The target is a globin domain-containing protein from Spirurina.

Target sequence: MASHAIITSCMDNARSDIAMRIITRTAHKRNDFATFCEALPHKEFLTFCNSVKQFLTDVVKHINSPSKISEISVQFGIDQAARRCCGFKADYFAAMADAIIIECVFLDGAVHPPTETIEAWATLVEPMFSNVRNGYYEQTRYTRKNNMFRQFSERSFDDSANNSPLHCSSPGTSSSKSHIPTPDVVISRF

Starting nanobody, numbered sequentially along the chain: QVQLVETGGGLVQPGGSLKLSCAASGSTSNIFYRGWYRQAPGKQRELVATMISNGLTWSEDSVKGRFTISRDNAKNTVYLQMNSLKPEDTAVYYCNARVDDDDLPDYWGQGTQVTVSS

Folding the sequences together gives this model.
């Protein structure tokens, strides 16, 4: 369709810095997102940037398959739920969606009327991020229920050991990961 | 309108250091992104390092640990400190600014030559 041709043409012009442009625009709009990015170790930040680039690349590759786009979007949301322990929040998705639209519209290079390019990208990105949110929240609920069930089961069988909390926090930010020794008779948990 | 002027390029031996400066003038209050790009002869322009107004910075993996972006807000200037320079760092270095106005394109400086050679 004509809007798919606009989107494909924009992505043919994509530069290697497209994910960085999206992320820096998002961080400009949300200071807490900037803090999340700064807190990531360098390799984890690169992995995050690559995930944004791969998400866009995969969606555009499957531009003619709404079911594939939905699947890719749900998976992107699931992947971000894993970053909750590092400070990612669902609140960031709206700003990320807006940044994607703005930065990707620039890739057109004014070949098409701006209103057509904006409409094409917004029509694609808005339902994408509905599915991203669905994946994020479903994974968050699954993780919470799974953790509650495991903690309940471990408490039932455990006389001398503790459930330790899952280790998901930054090493420098939590005193609860402290080196405080537990007595031999105290049960510790993740 | 934003005007960007790079300075600090030059000829340096391998292992040497340079500090590039990019002074911004004009309507600078809307700038949210400052970047350093480089273009070697016959190659595409590539991102080297960036900084946004709230302090987030990033640098390309090949220059990580060697190049540092910094700023002086009073002078509307960003810097690129380049240490342990290698011959493959030889390029024209351009600064870039993006403004918080969805209709405006990027702004670019004229470029400053960096040559790393014995």
């Amino acid at each position: 369709m004509a809007s798919h041709a606009i989107i494909t043409s924009c992505m043919d012009n994509a530069r290697s810095d497209i994910a960085m442009r999206i992320i820096t625009r998002t961080a400009h709009k949300r200071n807490d997102f900037a803090t999340f990015c700064e807190a990531l170790p360098h390799k984890e930040f690169l992995t995050f940037c690559n995930s944004v680039k791969q998400f866009l690349t995969d969606v555009v590759k499957h531009i003619n398959s709404p079911s594939k786009i939905s699947e890719i979007s749900v998976q992107f949301g699931i992947d971000q739920a894993a970053r909750r322990c590092c400070g990612f929040k669902a609140d960031y998705f709206a700003a990320m969606a807006d940044a994607i639209i703005i930065e990707c519209v620039f890739l057109d290079g004014a070949v098409h009327p701006p209103t057509e390019t904006i409409e094409a990208w917004a029509t694609l990105v808005e339902p994408m991020f509905s599915n991203v949110r669905n994946g994020y929240y479903e994974q968050t609920r699954y993780t919470r229920k799974n953790n509650m069930f495991r903690q309940f089961s471990e408490r039932s069988f455990d006389d001398s050991a503790n459930n330790s909390p899952l280790h998901c926090s930054s090493p420098g930010t939590s005193s609860s990961k402290s080196h405080i020794p537990t007595p031999d008779v105290v049960i510790s948990r993740f | 309108q934003v005007q960007l002027v790079e300075t600090g390029g030059g000829l340096v031996q391998p292992g040497g250091s340079l500090k590039l400066s990019c002074a911004a003038s004009g309507s600078t209050s809307n700038i949210f992104y400052r970047g350093w790009y480089r273009q070697a002869p016959g190659k595409q322009r590539e991102l080297v390092a960036t900084m946004i107004s709230n302090g987030l910075t990033w640098s390309e993996d090949s220059v990580k640990g060697r190049f540092t972006i910094s700023r002086d807000n009073a002078k509307n200037t960003v810097y690129l400190q380049m240490n342990s320079l290698k011959p493959e760092d030889t390029a024209v270095y351009y600064c870039n600014a993006r403004v918080d106005d969805d209709d405006l394109p990027d702004y670019w400086g004229q470029g400053t030559q960096v040559t790393v050679s014995s």

Every structure and binding outcome described here comes from computational prediction, not from measurement.

Applied to the starting binder, which is the first baseline, methionine in place of Phe32 is predicted to be strongly detrimental to binding. Phe32 lies in CDR1 and rests against Arg25 and His28 on a target helix. With methionine, no reliable binding pose emerges. Both side chains are hydrophobic, so the likely loss is the flat, rigid ring, a shape well suited to lying against arginine and histidine.

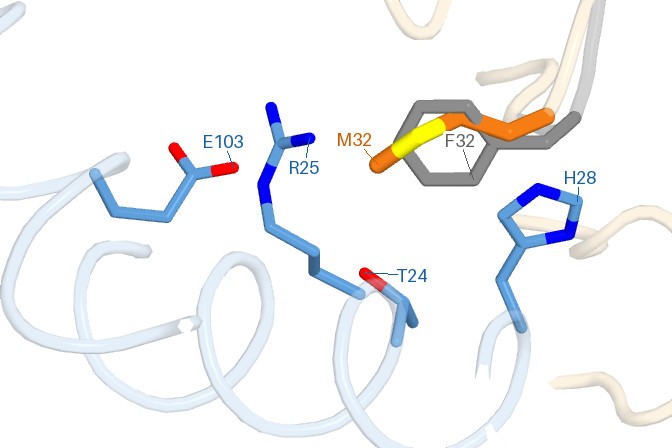
Methionine in place of Phe32, laid onto the baseline pose near target Thr24, Arg25 and His28, with the old side chain gray, the new one orange and target residues blue. Only one of the repeated predictions is pictured each time, with dashes for its possible hydrogen bonds; the discussion ignores those that don't recur across predictions.

The next step combines alanine in place of Phe32, serine in place of Asn54 and glutamine in place of Asp106, and should come out far behind the baseline. In the baseline, Asn54 of CDR2 hydrogen-bonds to the backbone of target Ala27, and Asp106 of CDR3 forms a salt bridge with target Arg21. The variant gives up a ring, an amide and a charge together and cannot be placed with confidence. The blame cannot be apportioned.

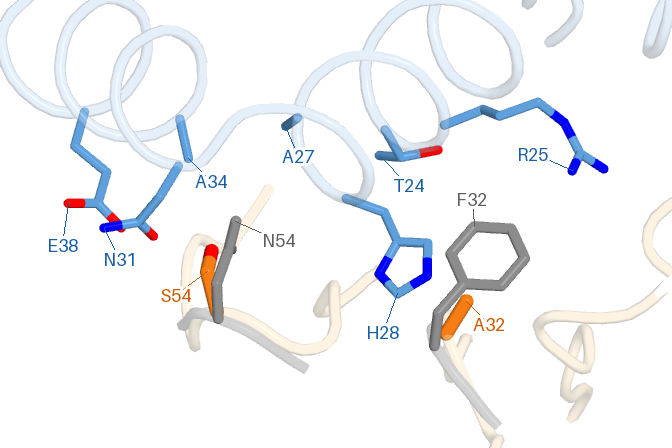
Serine in place of Asn54 and alanine in place of Phe32, laid onto the baseline pose near target Arg25, Ala27 and His28.

With arginine in place of Tyr33, the binder is expected to bind much less tightly. This CDR1 tyrosine sits against target Thr24, whereas the arginine variant has no dependable pose. A positive charge is plausibly unwelcome so close to the target's Arg21 and Arg25, and the ring's packing is sacrificed too.

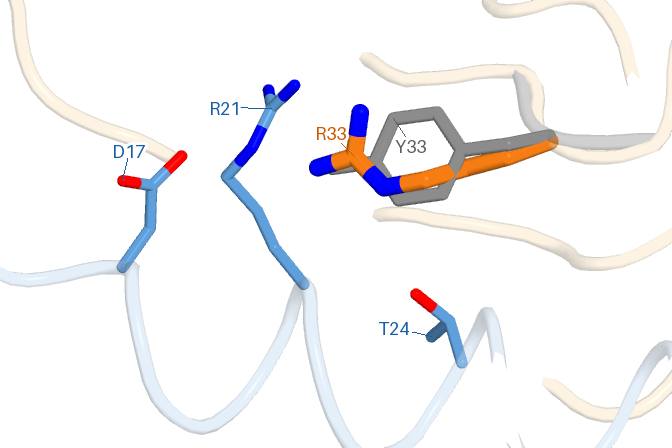
Arginine in place of Tyr33, laid onto the baseline pose near target Asp17, Arg21 and Thr24.

The variant with tryptophan in place of Asp106 binds far worse in the prediction. Its position on the target becomes uncertain. A bulky, neutral indole cannot reproduce the salt bridge to target Arg21, which suggests that this CDR3 position needs its charge.

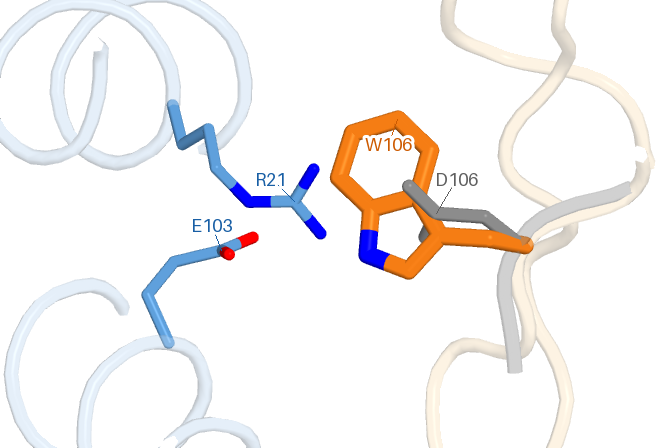
Tryptophan in place of Asp106, laid onto the baseline pose near target Arg21 and Glu103.

Arginine in place of Leu56 leaves predicted binding about level with the baseline. The CDR2 leucine lies against target Cys37 and Glu38, with a backbone hydrogen bond to the latter. Arginine instead hydrogen-bonds to the backbones of target Cys37 and Leu40 and leans on Phe45.

The pose shifts with it. Binder Ile52 moves from target Ala27 toward Met20 and Phe45, and binder Gly55 takes up a backbone bond to Glu38. The binder's Asn54 loses its bond to Ala27, and its Trp58 leaves Phe45. Gains and losses appear to cancel, and the starting design remains the baseline.

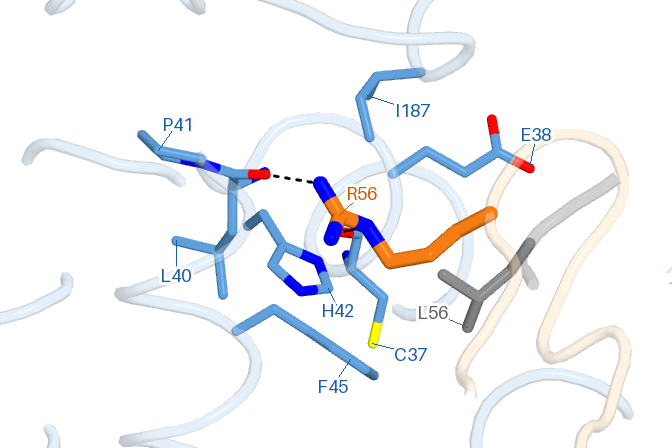
Arginine in place of Leu56 near target Cys37, Glu38, Leu40 and Phe45, with the old binder laid onto the new pose.

Tryptophan in place of Arg98 is predicted to be highly detrimental. This CDR3 arginine lies along target Arg21, hydrogen-bonds to its backbone and to Thr24, and forms a salt bridge with target Glu103. Its closeness to the like charges of Arg21 and Arg25 might seem a liability, yet the tryptophan variant finds no convincing pose. The polar network probably outweighs the repulsion.

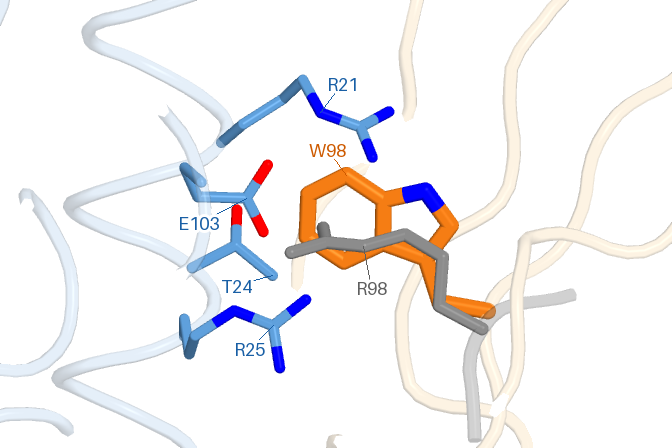
Tryptophan in place of Arg98, with target Arg21, Thr24, Arg25 and Glu103.

If aspartate is put in place of Phe32, the binder should fall far behind the baseline. An acid beside target Arg25 and His28 looks reasonable on charge alone, but no trustworthy pose results. As with methionine, the broad face of the ring seems to be what is missing.

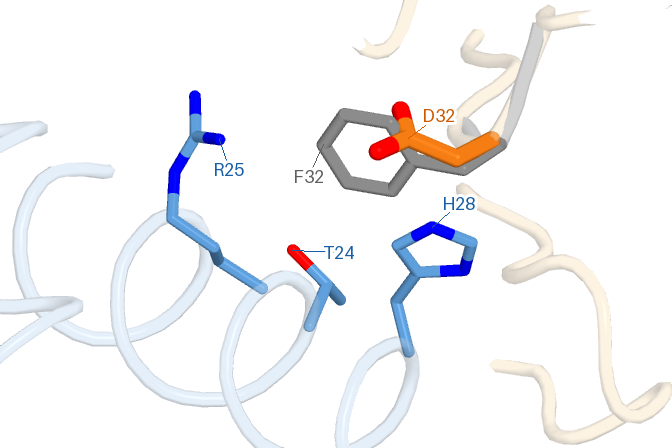
Aspartate in place of Phe32, laid onto the baseline pose near target Thr24, Arg25 and His28.

A variant with glutamine in place of Phe32 and prolines in place of Ile52 and Gly55 is expected to bind much more weakly. In the baseline's CDR2, Ile52 covers target Thr24 and Ala27, while Gly55 only grazes Glu38. The variant cannot be reliably placed. Prolines may distort the loop, but the ring at position 32 is also gone, so their own effect is unknown.

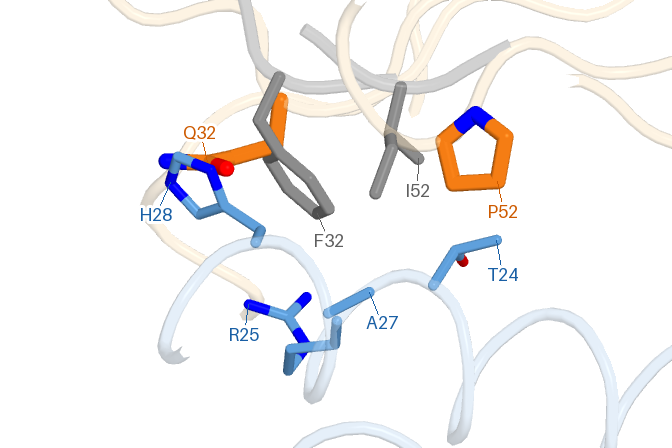
Glutamine in place of Phe32 and proline in place of Ile52, laid onto the baseline pose near target Thr24, Arg25, Ala27 and His28.

With leucine in place of Ser53, the modelled binder binds worse. The CDR2 serine just brushes target His28, and leucine makes no lasting contact. The added hydrophobic surface finds no partner, though so small a change in contacts does not explain the decline.

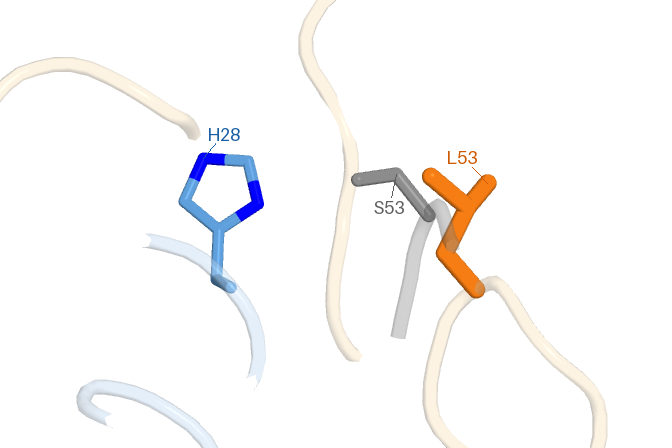
Leucine in place of Ser53, with target His28.

Glutamate in place of Asp106 raises predicted binding above the baseline. Aspartate pairs with target Arg21 alone. Glutamate keeps that salt bridge and also reaches Arg15, in a target loop, presumably because its extra methylene carries the same charge farther. The gain comes even though binder Asp102 loses its salt bridge with target Arg25 and its contact with Ile102. The Glu106 design becomes the baseline.

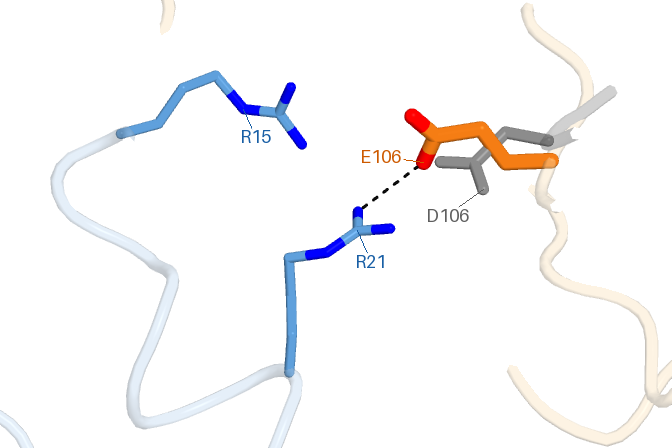
Glutamate in place of Asp106, with target Arg15 and Arg21.

Applied to this baseline, tyrosine in place of Arg98 is predicted to be severely detrimental. Once more the binder has no well-defined pose. Tyrosine can donate a hydrogen bond but cannot form arginine's salt bridge with target Glu103, and its ring may fit poorly where a slender chain ran beside Arg21.

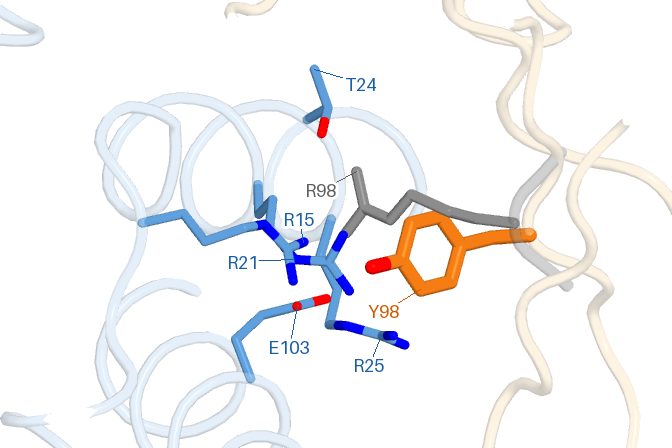
Tyrosine in place of Arg98, laid onto the baseline pose near target Arg21, Thr24, Arg25 and Glu103.

Tyrosine in place of Arg98, together with glutamate in place of Asp101 and asparagine in place of Glu106, should come out behind the baseline. The binder adopts a different pose, with Tyr98 against target Ile118. Asn106 has no steady partner, and Glu101, at a previously unengaged CDR3 position, only skims target Lys29 and Asp98. Removing the salt bridges of positions 98 and 106 may free the binder from its original orientation, although no single substitution can be held responsible.

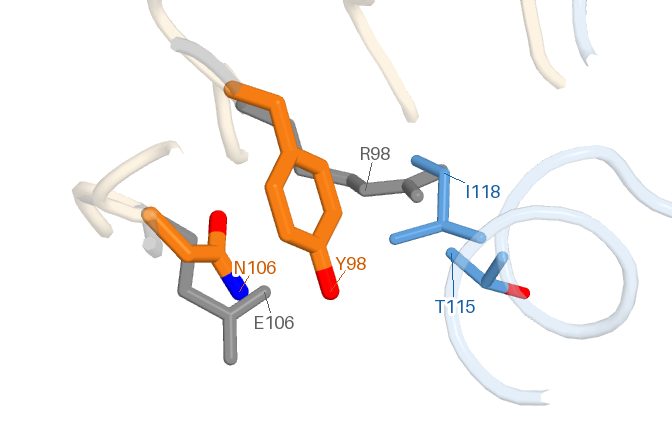
Tyrosine in place of Arg98 and asparagine in place of Glu106, with target Thr115 and Ile118 drawn and the old binder laid onto the new pose.

With tyrosine in place of Phe32, glycine in place of Leu56 and glutamate in place of Pro105, the binder is expected to bind far less tightly. Tyr32 preserves the packing on target Arg25 and His28 and adds a hydrogen bond to Arg25. Gly56, however, gives up leucine's packing on target Cys37 and Glu38. In CDR3, Glu105 loses proline's contact with target Phe106, which binder Leu104 now meets.

The binder's Ile52 and Asn54 also release target Ala27, and Asn54 loses a hydrogen bond to Asn31 present in the baseline. A loosened CDR2 is a plausible cause, and the tyrosine cannot be judged separately.

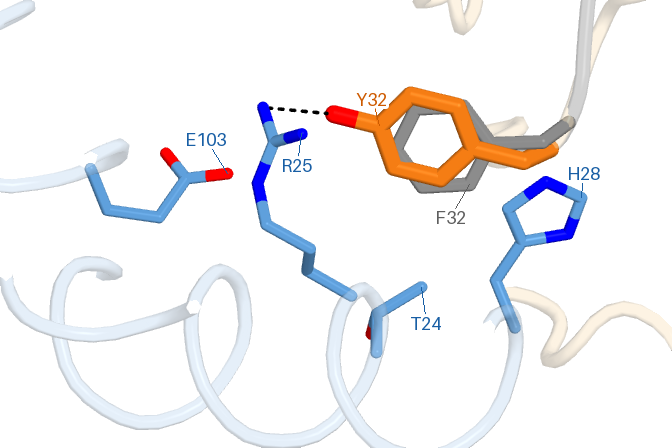
Tyrosine in place of Phe32, with target Thr24, Arg25, His28 and Glu103.

The variant with tryptophan in place of Phe32 binds better in the prediction. The indole retains the contacts with target Arg25 and His28 and extends to Thr24, while binder Arg98 loses its hydrogen bond to the backbone of Arg21. Taken with the methionine and aspartate results, this suggests that the site rewards a broad aromatic face. Trp32 joins Glu106 in the baseline.

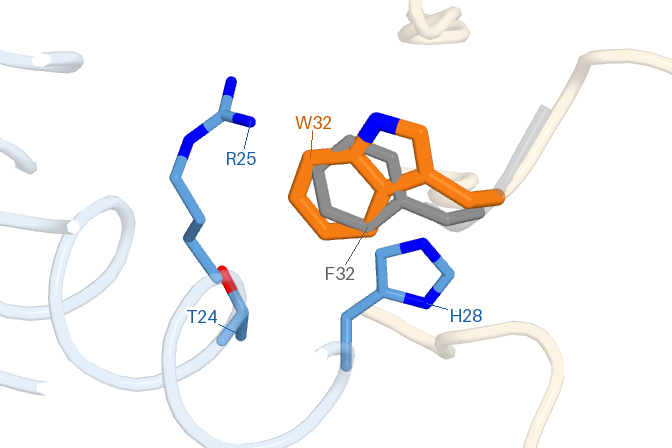
Tryptophan in place of Phe32, with target Thr24, Arg25 and His28.

Tyrosine in place of Ser53, proline in place of Asn54 and leucine in place of Pro105 together lower predicted binding. Tyr53 finds target Ala34, but Pro54 cannot make asparagine's hydrogen bonds to Ala27 and Asn31, and Leu105 only grazes target Phe106.

The pose shifts. Binder Ile52 trades Ala27 for Met20 and Phe45, and binder Lys64 gains a hydrogen bond to His42. The binder's Tyr37 and Trp58 lose their packing on target Asp17 and Phe45, respectively. The new contacts apparently fail to repay the lost ones, though the substitutions cannot be assessed individually.

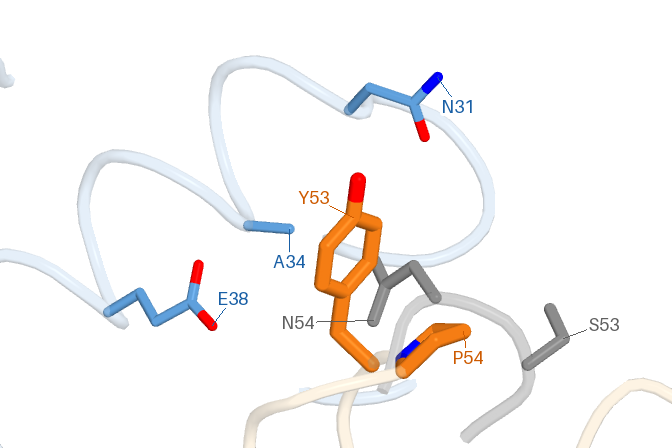
Proline in place of Asn54 and tyrosine in place of Ser53 near target Asn31, Ala34 and Glu38, with the old binder laid onto the new pose.

Glycine in place of Glu106 is predicted to be detrimental. The salt bridges to target Arg15 and Arg21 vanish with the side chain. Binder Tyr37 also stops packing on target Asp17, as does binder Pro105 on target Phe106, so the acid may help seat its surroundings as well as pair with the arginines.

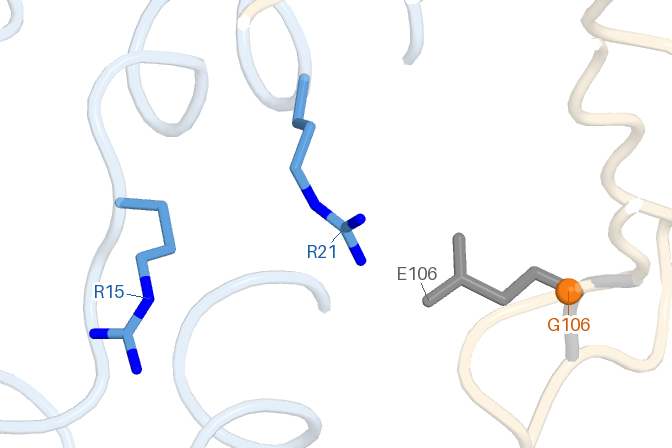
Glycine in place of Glu106, with target Arg15 and Arg21.

A step combining leucine in place of Trp58, proline in place of Asp103 and isoleucine in place of Pro105 should come out ahead of the baseline. In CDR2, Leu58 keeps tryptophan's contacts with target Met20 and Phe45 but not Leu46, and neighboring Leu56 lets go of target Cys37. In CDR3, Pro103 replaces an unpartnered acid and lightly touches target Arg25, Ile102 and Phe106. Ile105 makes less contact with Phe106 than proline did.

The gains appear in adjacent residues: binder Leu104 now packs on target Val105 and Phe106, and binder Glu106 also rests on Phe106. A reshaped CDR3 may present them better to this hydrophobic patch, but the credit belongs to the combination, and all three substitutions are kept.

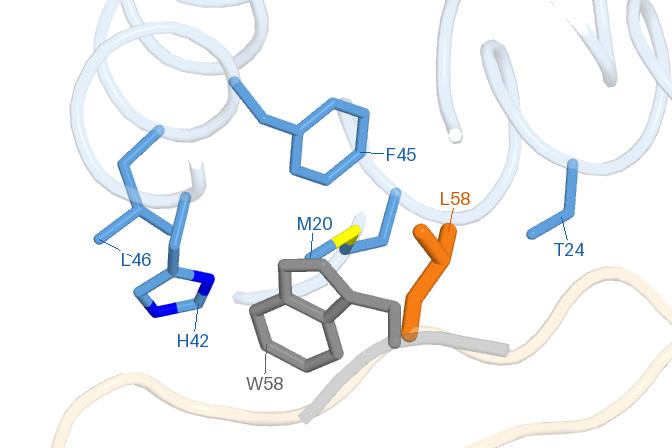
Leucine in place of Trp58, with target Met20, Phe45 and Leu46.

The best design overall thus carries Trp32, Leu58, Pro103, Ile105 and Glu106. It is predicted to bind far better than the starting nanobody, with a confidently modelled interface.

Final sequence: QVQLVETGGGLVQPGGSLKLSCAASGSTSNIWYRGWYRQAPGKQRELVATMISNGLTLSEDSVKGRFTISRDNAKNTVYLQMNSLKPEDTAVYYCNARVDDDPLIEYWGQGTQVTVSS

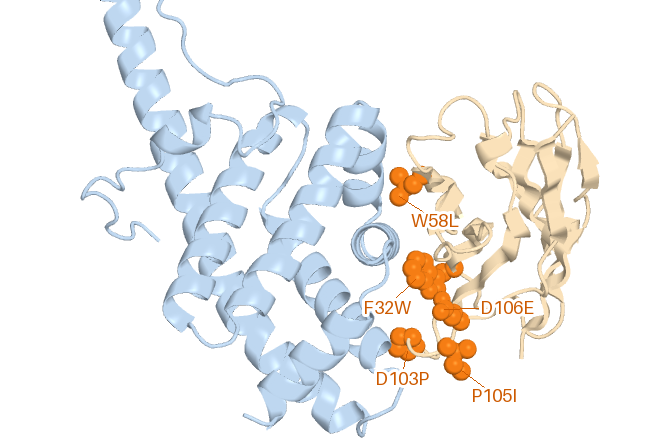
The whole final complex, with the target pale blue, the binder pale orange and side chains that differ from the start as orange spheres.

Against this target, the predictions favor a large aromatic side chain at binder position 32, with tryptophan the best tried, spread over target Thr24, Arg25 and His28. They favor keeping Tyr33 beside it and Arg98 paired with target Glu103. Position 106 calls for an acid, preferably glutamate, long enough to reach both Arg15 and Arg21.

Around this core, the favored design holds CDR2 against the target with hydrophobic residues at 52, 56 and 58 and the hydrogen bonds of Asn54. Leucine serves at 58 in the combination tried, and arginine is tolerated at 56 without predicted gain. Binder Leu104 covers target Val105 and Phe106, and Asp100 bonds to His28. The framework's Tyr37, Leu47, Asp61 and Lys64 meet the surface around target Asp17, Met20 and His42, though their importance is untested.

The predictions argue against non-aromatic residues at 32, arginine at 33, leucine at 53, aromatic replacements for Arg98 and loss of the negative charge at 106. Combinations that put proline at 52, 54 or 55, or glycine at 56, also fare poorly, although those substitutions are never examined alone.